Redesigning a minibinder against the maturation endopeptidase HyCI

A glutamate supplies the only acidic side chain in a largely helical site on the bacterial hydrogenase 3 maturation endopeptidase HyCI, where leucines and tyrosines lie among small and polar residues. A 68-residue minibinder against this site was edited in successive trials, each compared with the best design so far, called the reference. All structures and outcomes described here were computed, and none was measured at the bench.

Target sequence: MLEHLKLHLEGRVVVMGIGNTLRNDDGIGSLLVNRIKDKVPYIVYDAGANPENYLGKVIKDKPDNVVIIDAVDFGGKAGEFREWEEEGFETVNLFSTHNASLSLTINYLKNNLKADIIILIIQPQDIGFGDKLSPAVQEALDTLERWFYESTKKER

Starting binder: MRRLRALLREASKILSPENYAEFKRIFTGFYDQGMNDNDLDIISYQYLELVGVSKETIERFKEEIRRQ

At the start, the binder's helix 2 lay against target Glu52, Asn53, Leu55 and Gly56 and reached across to Ala100, Ser101 and Leu104. Helix 3 covered target Ala100, Leu104 and Tyr108, and the connecting loop also touched Tyr108. Edits always refer to the binder.

Trial 1. Gly29Ala added a methyl group in helix 2, where glycine had only grazed target Glu52 and Asn53. The edit was predicted to improve binding greatly and entered the reference. Ala29 packed against Glu52, while binder Gln33 exchanged its hydrogen bond to the target backbone at Asn53 for bonds at Glu52 and Leu55. The methyl group probably filled a small gap, and alanine also stabilizes a helix better than glycine does.

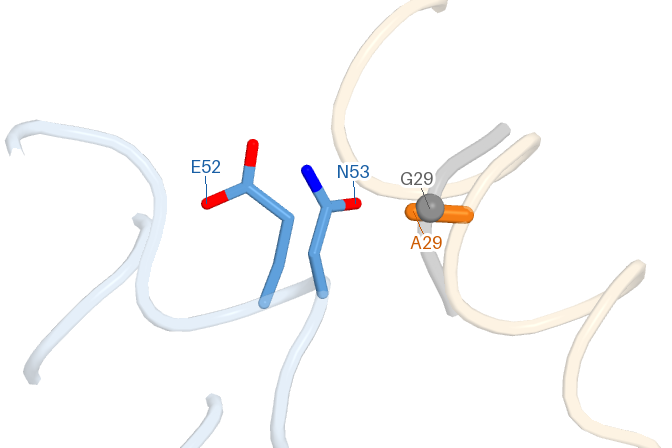
Gly29Ala beside target Glu52 and Asn53, with the old side chain in gray, the new one in orange and target residues in blue. Throughout, dashed lines are the polar contacts of just the one model drawn; the text counts only contacts that most of the models share.

Trial 2. Val51Lys replaced a helix 3 valine that rested on target Thr97. It was predicted to be tolerated, with no clear gain, and the reference stood. Lys51 formed a hydrogen bond to the Thr97 backbone, which may simply have offset the lost packing.

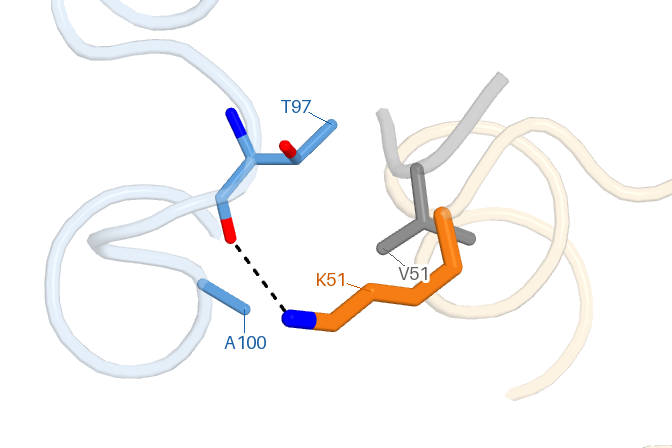
Val51Lys near target Thr97 and Ala100.

Trial 3. Met35Phe altered the loop residue that packed against target Tyr108. The calculation strongly disfavored it, and methionine stayed. The ring reached target Leu55 as well as Tyr108, and binder Leu50 gained target Ser103, but binder Phe27 lost target Leu104 and binder Ala29 lost target Glu52. Accommodating the rigid ring apparently displaced helix 2.

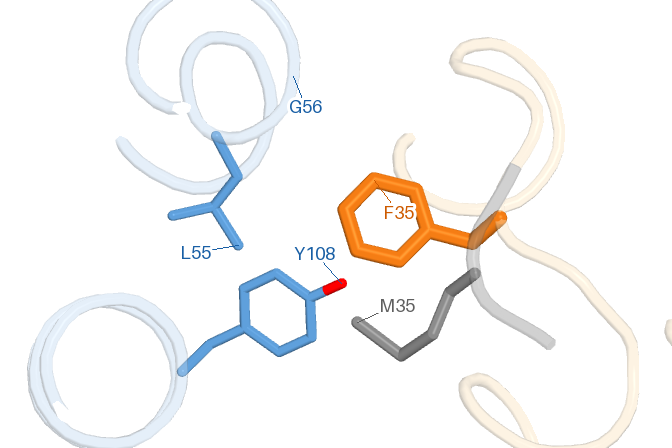
Met35Phe with target Leu55, Gly56 and Tyr108.

Trial 4. Leu50Tyr enlarged a helix 3 residue that sat on target Ala100 and Leu104. The edit was predicted to impair binding and was dropped. Tyr50 hydrogen-bonded to the target backbone at Asn99 and packed on Ala100 and Ser103, but no longer on Leu104. The polar contact seemed a poor exchange for leucine-to-leucine packing.

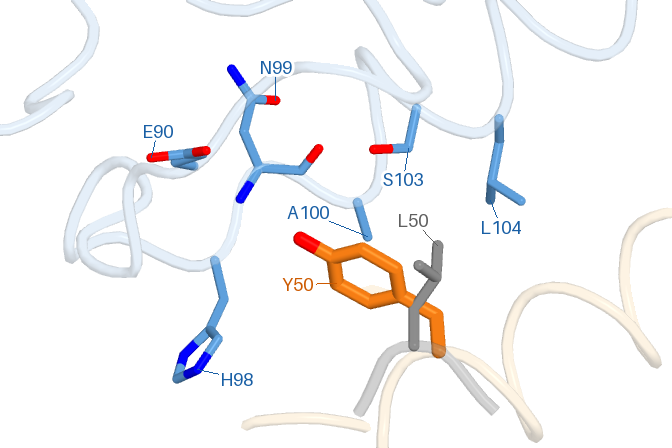
Leu50Tyr among target Asn99, Ala100, Ser103 and Leu104.

Trial 5. Phe30Leu removed the helix 2 ring that spanned target Glu52, Leu55 and Leu104. This was predicted to be severely damaging and was rejected. The binder could no longer be placed with confidence, so no new contacts could be assigned. Leucine is also hydrophobic, which suggested that the ring's size and flat shape were needed to bridge these residues.

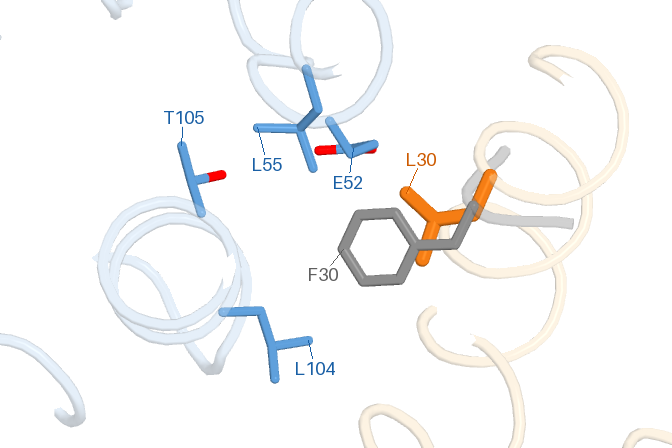
Phe30Leu with target Glu52, Leu55 and Leu104.

Trial 6. Glu22Met removed a charge from helix 2, at a position that brushed target Thr97 and Ala100. The calculation was indifferent, and the reference was kept. Met22 found no lasting partner, although binder Arg25 gained a hydrogen bond to the backbone of target Ala49. Position 22 appeared too peripheral for a hydrophobic side chain to help.

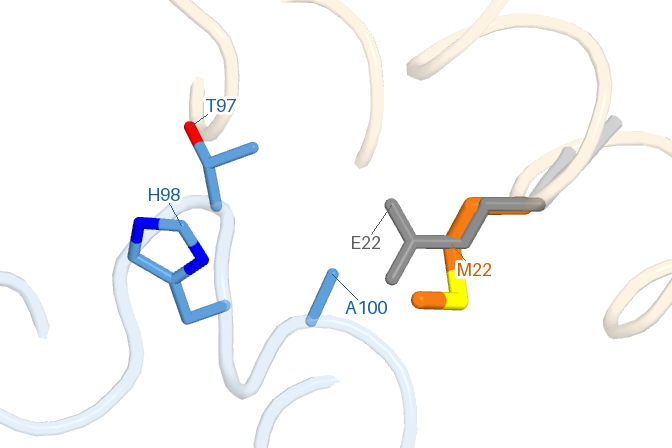
Glu22Met near target Thr97, His98 and Ala100.

Trial 7. Leu50Asn put an amide in place of the leucine covering target Ala100 and Leu104. Binding was predicted to be greatly impaired, and the edit was discarded. No reliable binding arrangement emerged. A short polar side chain presumably could not cover this nonpolar patch, and burying it would cost favorable interactions with water.

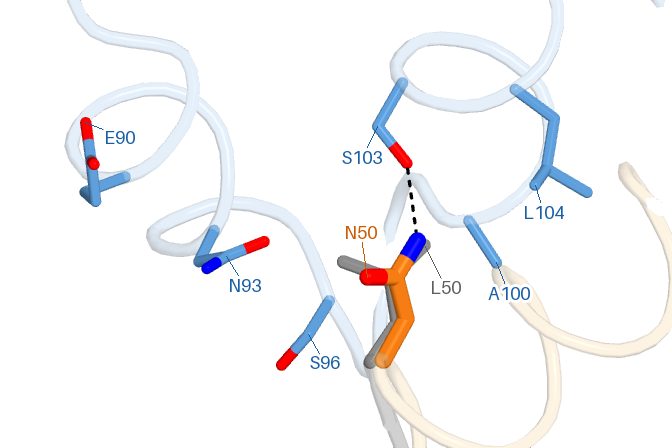
Leu50Asn with target Asn93, Ala100, Ser103 and Leu104.

Trial 8. Gln33Glu changed a helix 2 residue that packed on target Asn53 and hydrogen-bonded to the backbone of Glu52, Leu55 and Gly56. It was disfavored by the calculation and set aside. Glu33 packed on Asn53 and Leu55 and kept the Gly56 bond, but lost those to Glu52 and Leu55. Glutamine can both donate and accept hydrogen bonds, whereas charged glutamate only accepts, a likely handicap beside backbone carbonyls.

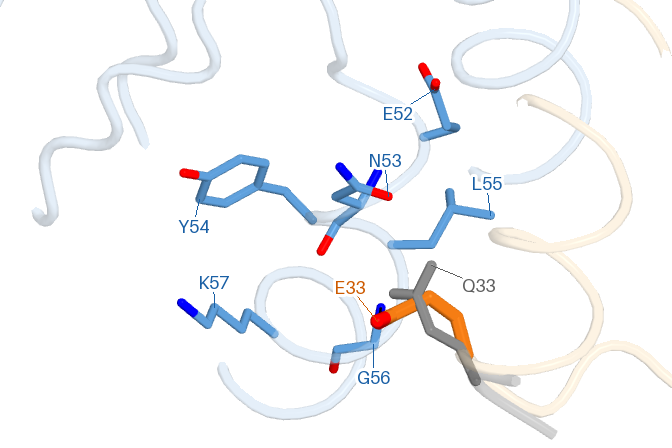
Gln33Glu along the target segment from Glu52 to Lys57.

Trial 9. Val51Ile lengthened the side chain on target Thr97 by one carbon. The edit was predicted to be highly damaging, so valine remained. Ile51 made no persistent target contact, binder Phe27 lost target Leu104, and binder Gln33 traded its bonds to the target backbone at Glu52 and Leu55 for one at Asn53. The binder seemed to have shifted, but the contacts did not explain why isoleucine caused this when the longer lysine was tolerated.

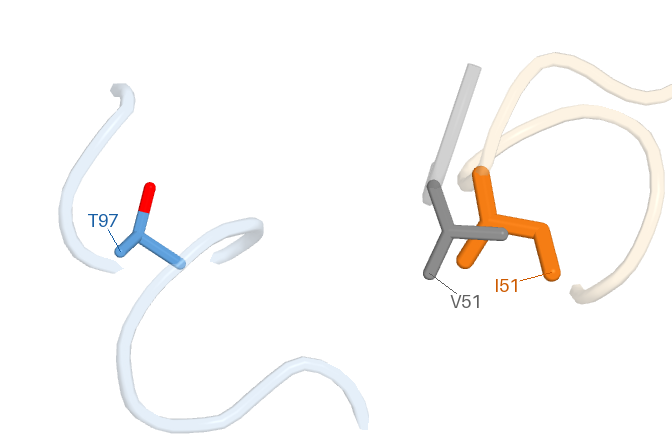
Val51Ile beside target Thr97.

Trial 10. Ile26Phe introduced a ring in helix 2, where isoleucine touched target Glu52, Ala100 and Ser101. It was predicted to impair binding and was not retained. Phe26 reached target Leu104 in place of Ala100, and binder Glu22 gained contacts with target Asn99, Ala100 and Ser101. However, binder Phe27 and Phe30 both lost Leu104, and Phe30 also lost Glu52. The new ring probably crowded out its neighbors.

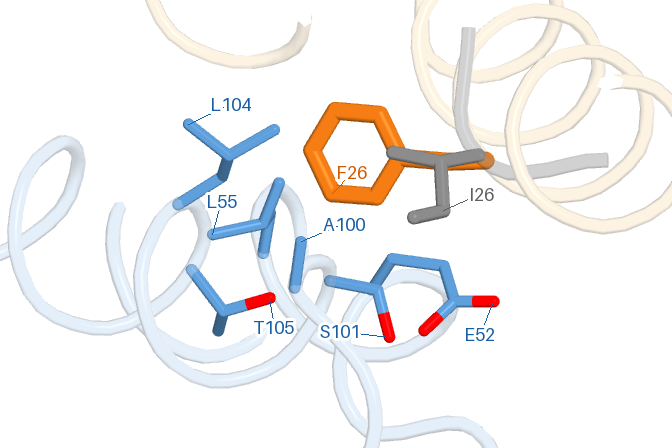
Ile26Phe with target Glu52, Ala100, Ser101 and Leu104.

Trial 11. Asp39Ser shortened a helix 3 residue that both packed against and hydrogen-bonded to target Tyr108. The calculation disfavored the edit, leaving the reference unchanged. Ser39 scarcely reached the tyrosine, and binder Gln33 lost its bonds to the backbone of target Glu52 and Leu55. A carboxylate is a good acceptor for a tyrosine hydroxyl, and serine was probably too short to substitute.

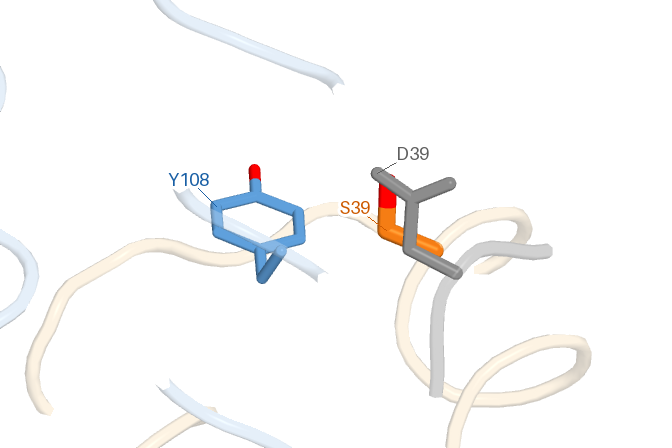
Asp39Ser opposite target Tyr108.

Trial 12. Ile43Met replaced a branched helix 3 side chain lying on target Leu104 and Tyr108. It was predicted to be advantageous and joined Ala29 in the reference. Met43 kept the same partners, while binder Leu50 gained packing on target Ser103. The flexible, unbranched methionine may have let helix 3 settle more closely.

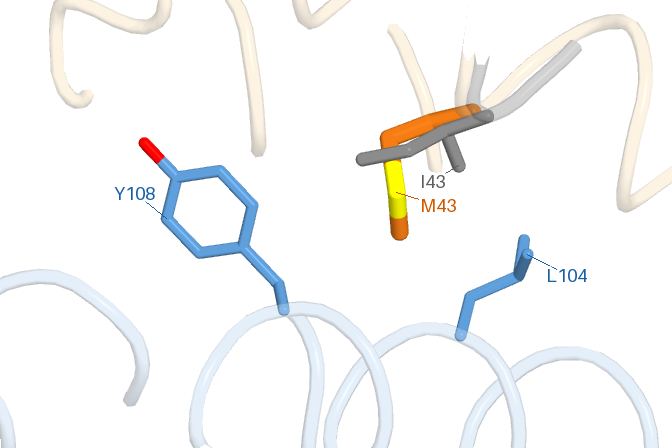
Ile43Met against target Leu104 and Tyr108.

Trial 13. Leu50Ile moved the branch point of a side chain that now contacted target Ala100, Ser103 and Leu104. The edit was predicted to be tolerated but offered no advantage, so leucine stayed. Ile50 lost Ser103 and kept Ala100 and Leu104. Together with the tyrosine and asparagine results, this suggested a need for a medium-sized aliphatic group, with some latitude in shape.

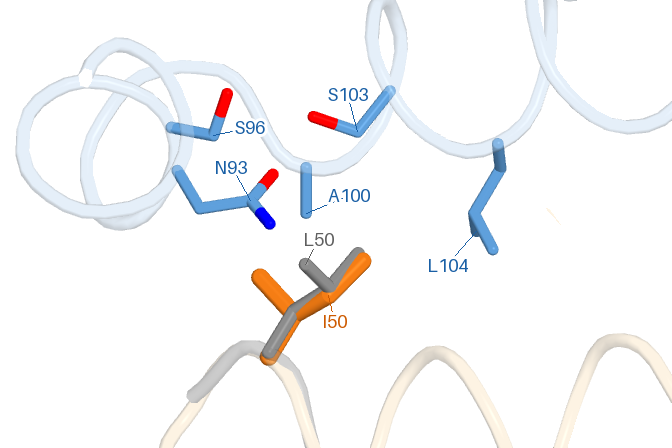
Leu50Ile with target Ala100, Ser103 and Leu104.

Trial 14. Gln46Tyr altered a helix 3 residue in only marginal contact with target Leu104 and Asn107. It was predicted to be damaging and was not carried forward. Tyr46 packed against both residues, so the contacts alone did not account for the outcome.

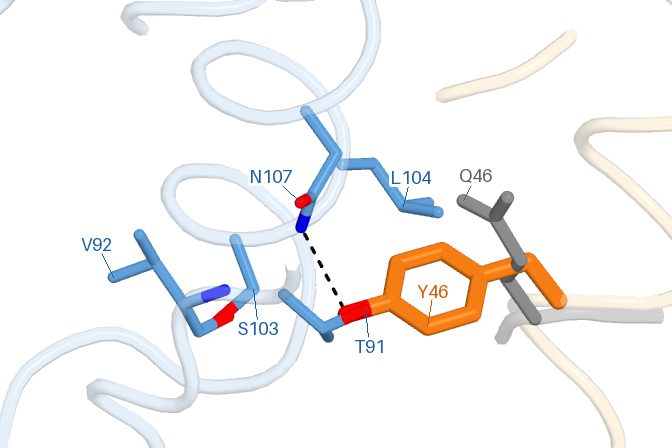
Gln46Tyr near target Ser103, Leu104 and Asn107.

Trial 15. Gln46Val placed a small branched residue at the same position, on the fringe of target Leu104 and Asn107. The calculation disfavored it, and glutamine was retained. Val46 packed on Leu104 alone. Since large and small replacements both added packing yet fared worse, this edge may suit a flexible, polar, helix-friendly residue.

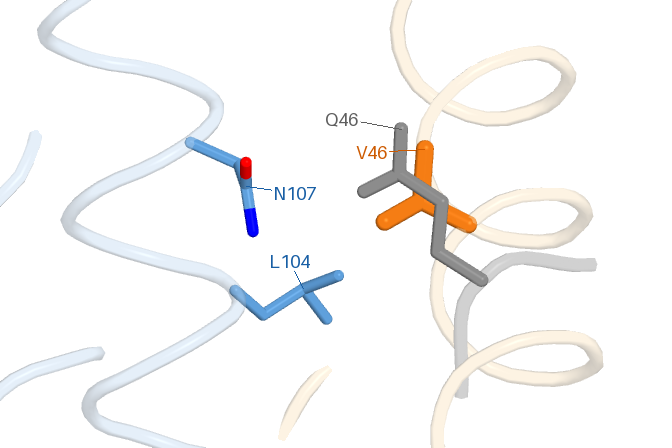
Gln46Val near target Leu104 and Asn107.

Trial 16. Arg25Glu reversed the charge of the helix 2 residue that formed a salt bridge with target Glu52. The reversal was predicted to impair binding and was rejected. Glu25 hydrogen-bonded to target Asn50 but lay close to the negative charge of Glu52. The new bond probably could not compensate for turning attraction into repulsion.

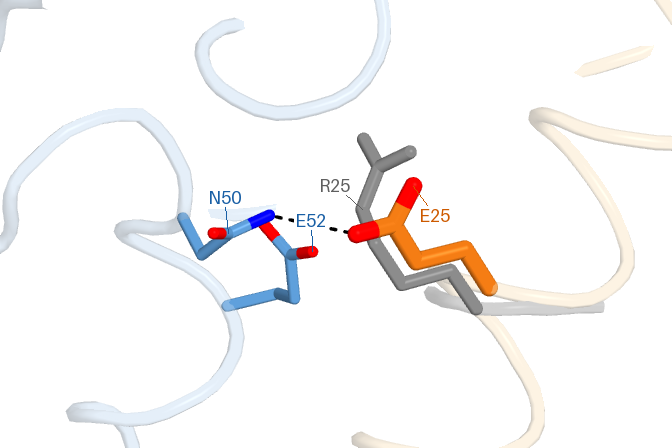
Arg25Glu with target Asn50 and Glu52.

Trial 17. Glu10Phe changed a helix 1 residue that had no consistent contact with the target. It was predicted to be neutral, and the reference stood. Phe10 was likewise out of reach, which probably explained why so different a side chain mattered so little.

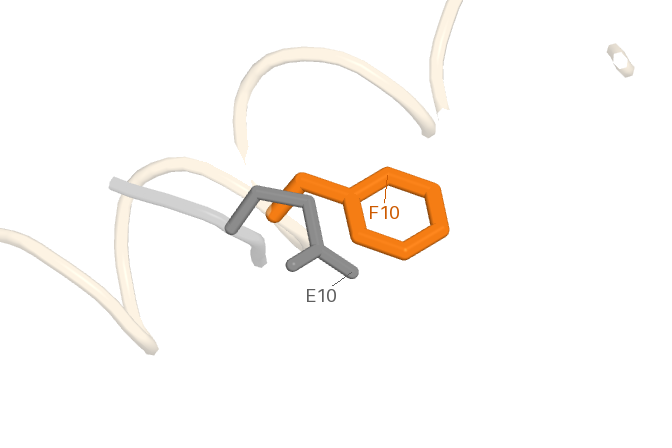
Glu10Phe, with no target residue near enough to be drawn.

Trial 18. Met35Phe again replaced the loop methionine on target Tyr108, this time in a reference containing Met43. It was predicted to improve binding and was adopted. Phe35 packed on target Leu55, Gly56 and Tyr108. Binder Gln33 lost its bond to the Leu55 backbone and binder Met43 left target Leu104, but the Phe27 and Ala29 contacts lost in trial 3 survived. The two backgrounds differed only at position 43, so methionine there may have yielded to the ring where isoleucine could not.

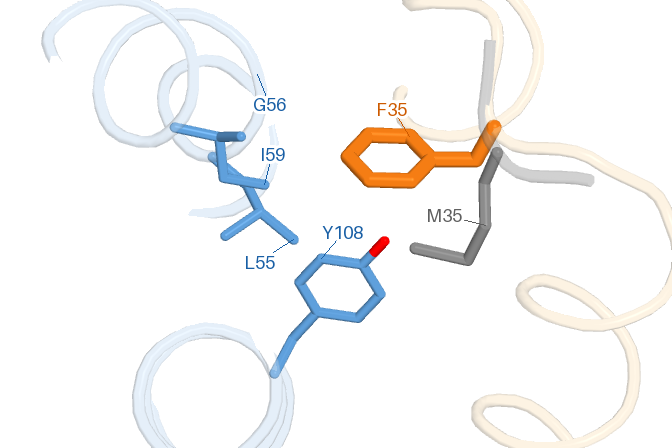
Met35Phe with target Leu55, Gly56, Ile59 and Tyr108.

The best design was therefore Gly29Ala/Met35Phe/Ile43Met. It had a confidently modelled interface and was predicted to bind far better than the starting design.

Final binder: MRRLRALLREASKILSPENYAEFKRIFTAFYDQGFNDNDLDIMSYQYLELVGVSKETIERFKEEIRRQ

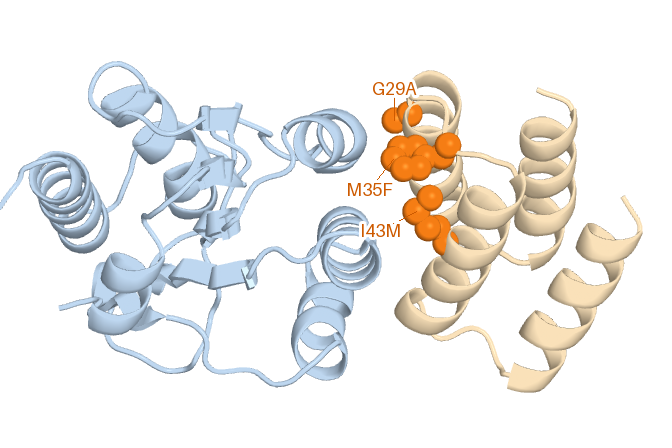
The final complex, with the target in pale blue, the binder in pale orange and the side chains that differ from the start as orange spheres.

For this target, the predictions favored a closely fitted hydrophobic center. Target Leu104 was covered by binder Phe27, Phe30, Tyr47 and Leu50, with an aromatic ring preferred at position 30 and leucine or isoleucine at 50. Around target Glu52, they favored a positive charge at binder position 25, isoleucine at 26, alanine at 29 and glutamine at 33, whose amide could bond to the target backbone. At target Tyr108, they favored aspartate at binder position 39, methionine at 43 and, only in company with that methionine, phenylalanine at 35.

The calculations argued against acidic residues at binder positions 25 and 33, rings at 26 and 50, a small polar residue at 39 or 50, tyrosine or valine at 46, and isoleucine at 51. Edits at the outlying positions 10 and 22 made little difference. Extra contacts often brought no predicted benefit, especially when they came at the expense of the packing on target Leu104.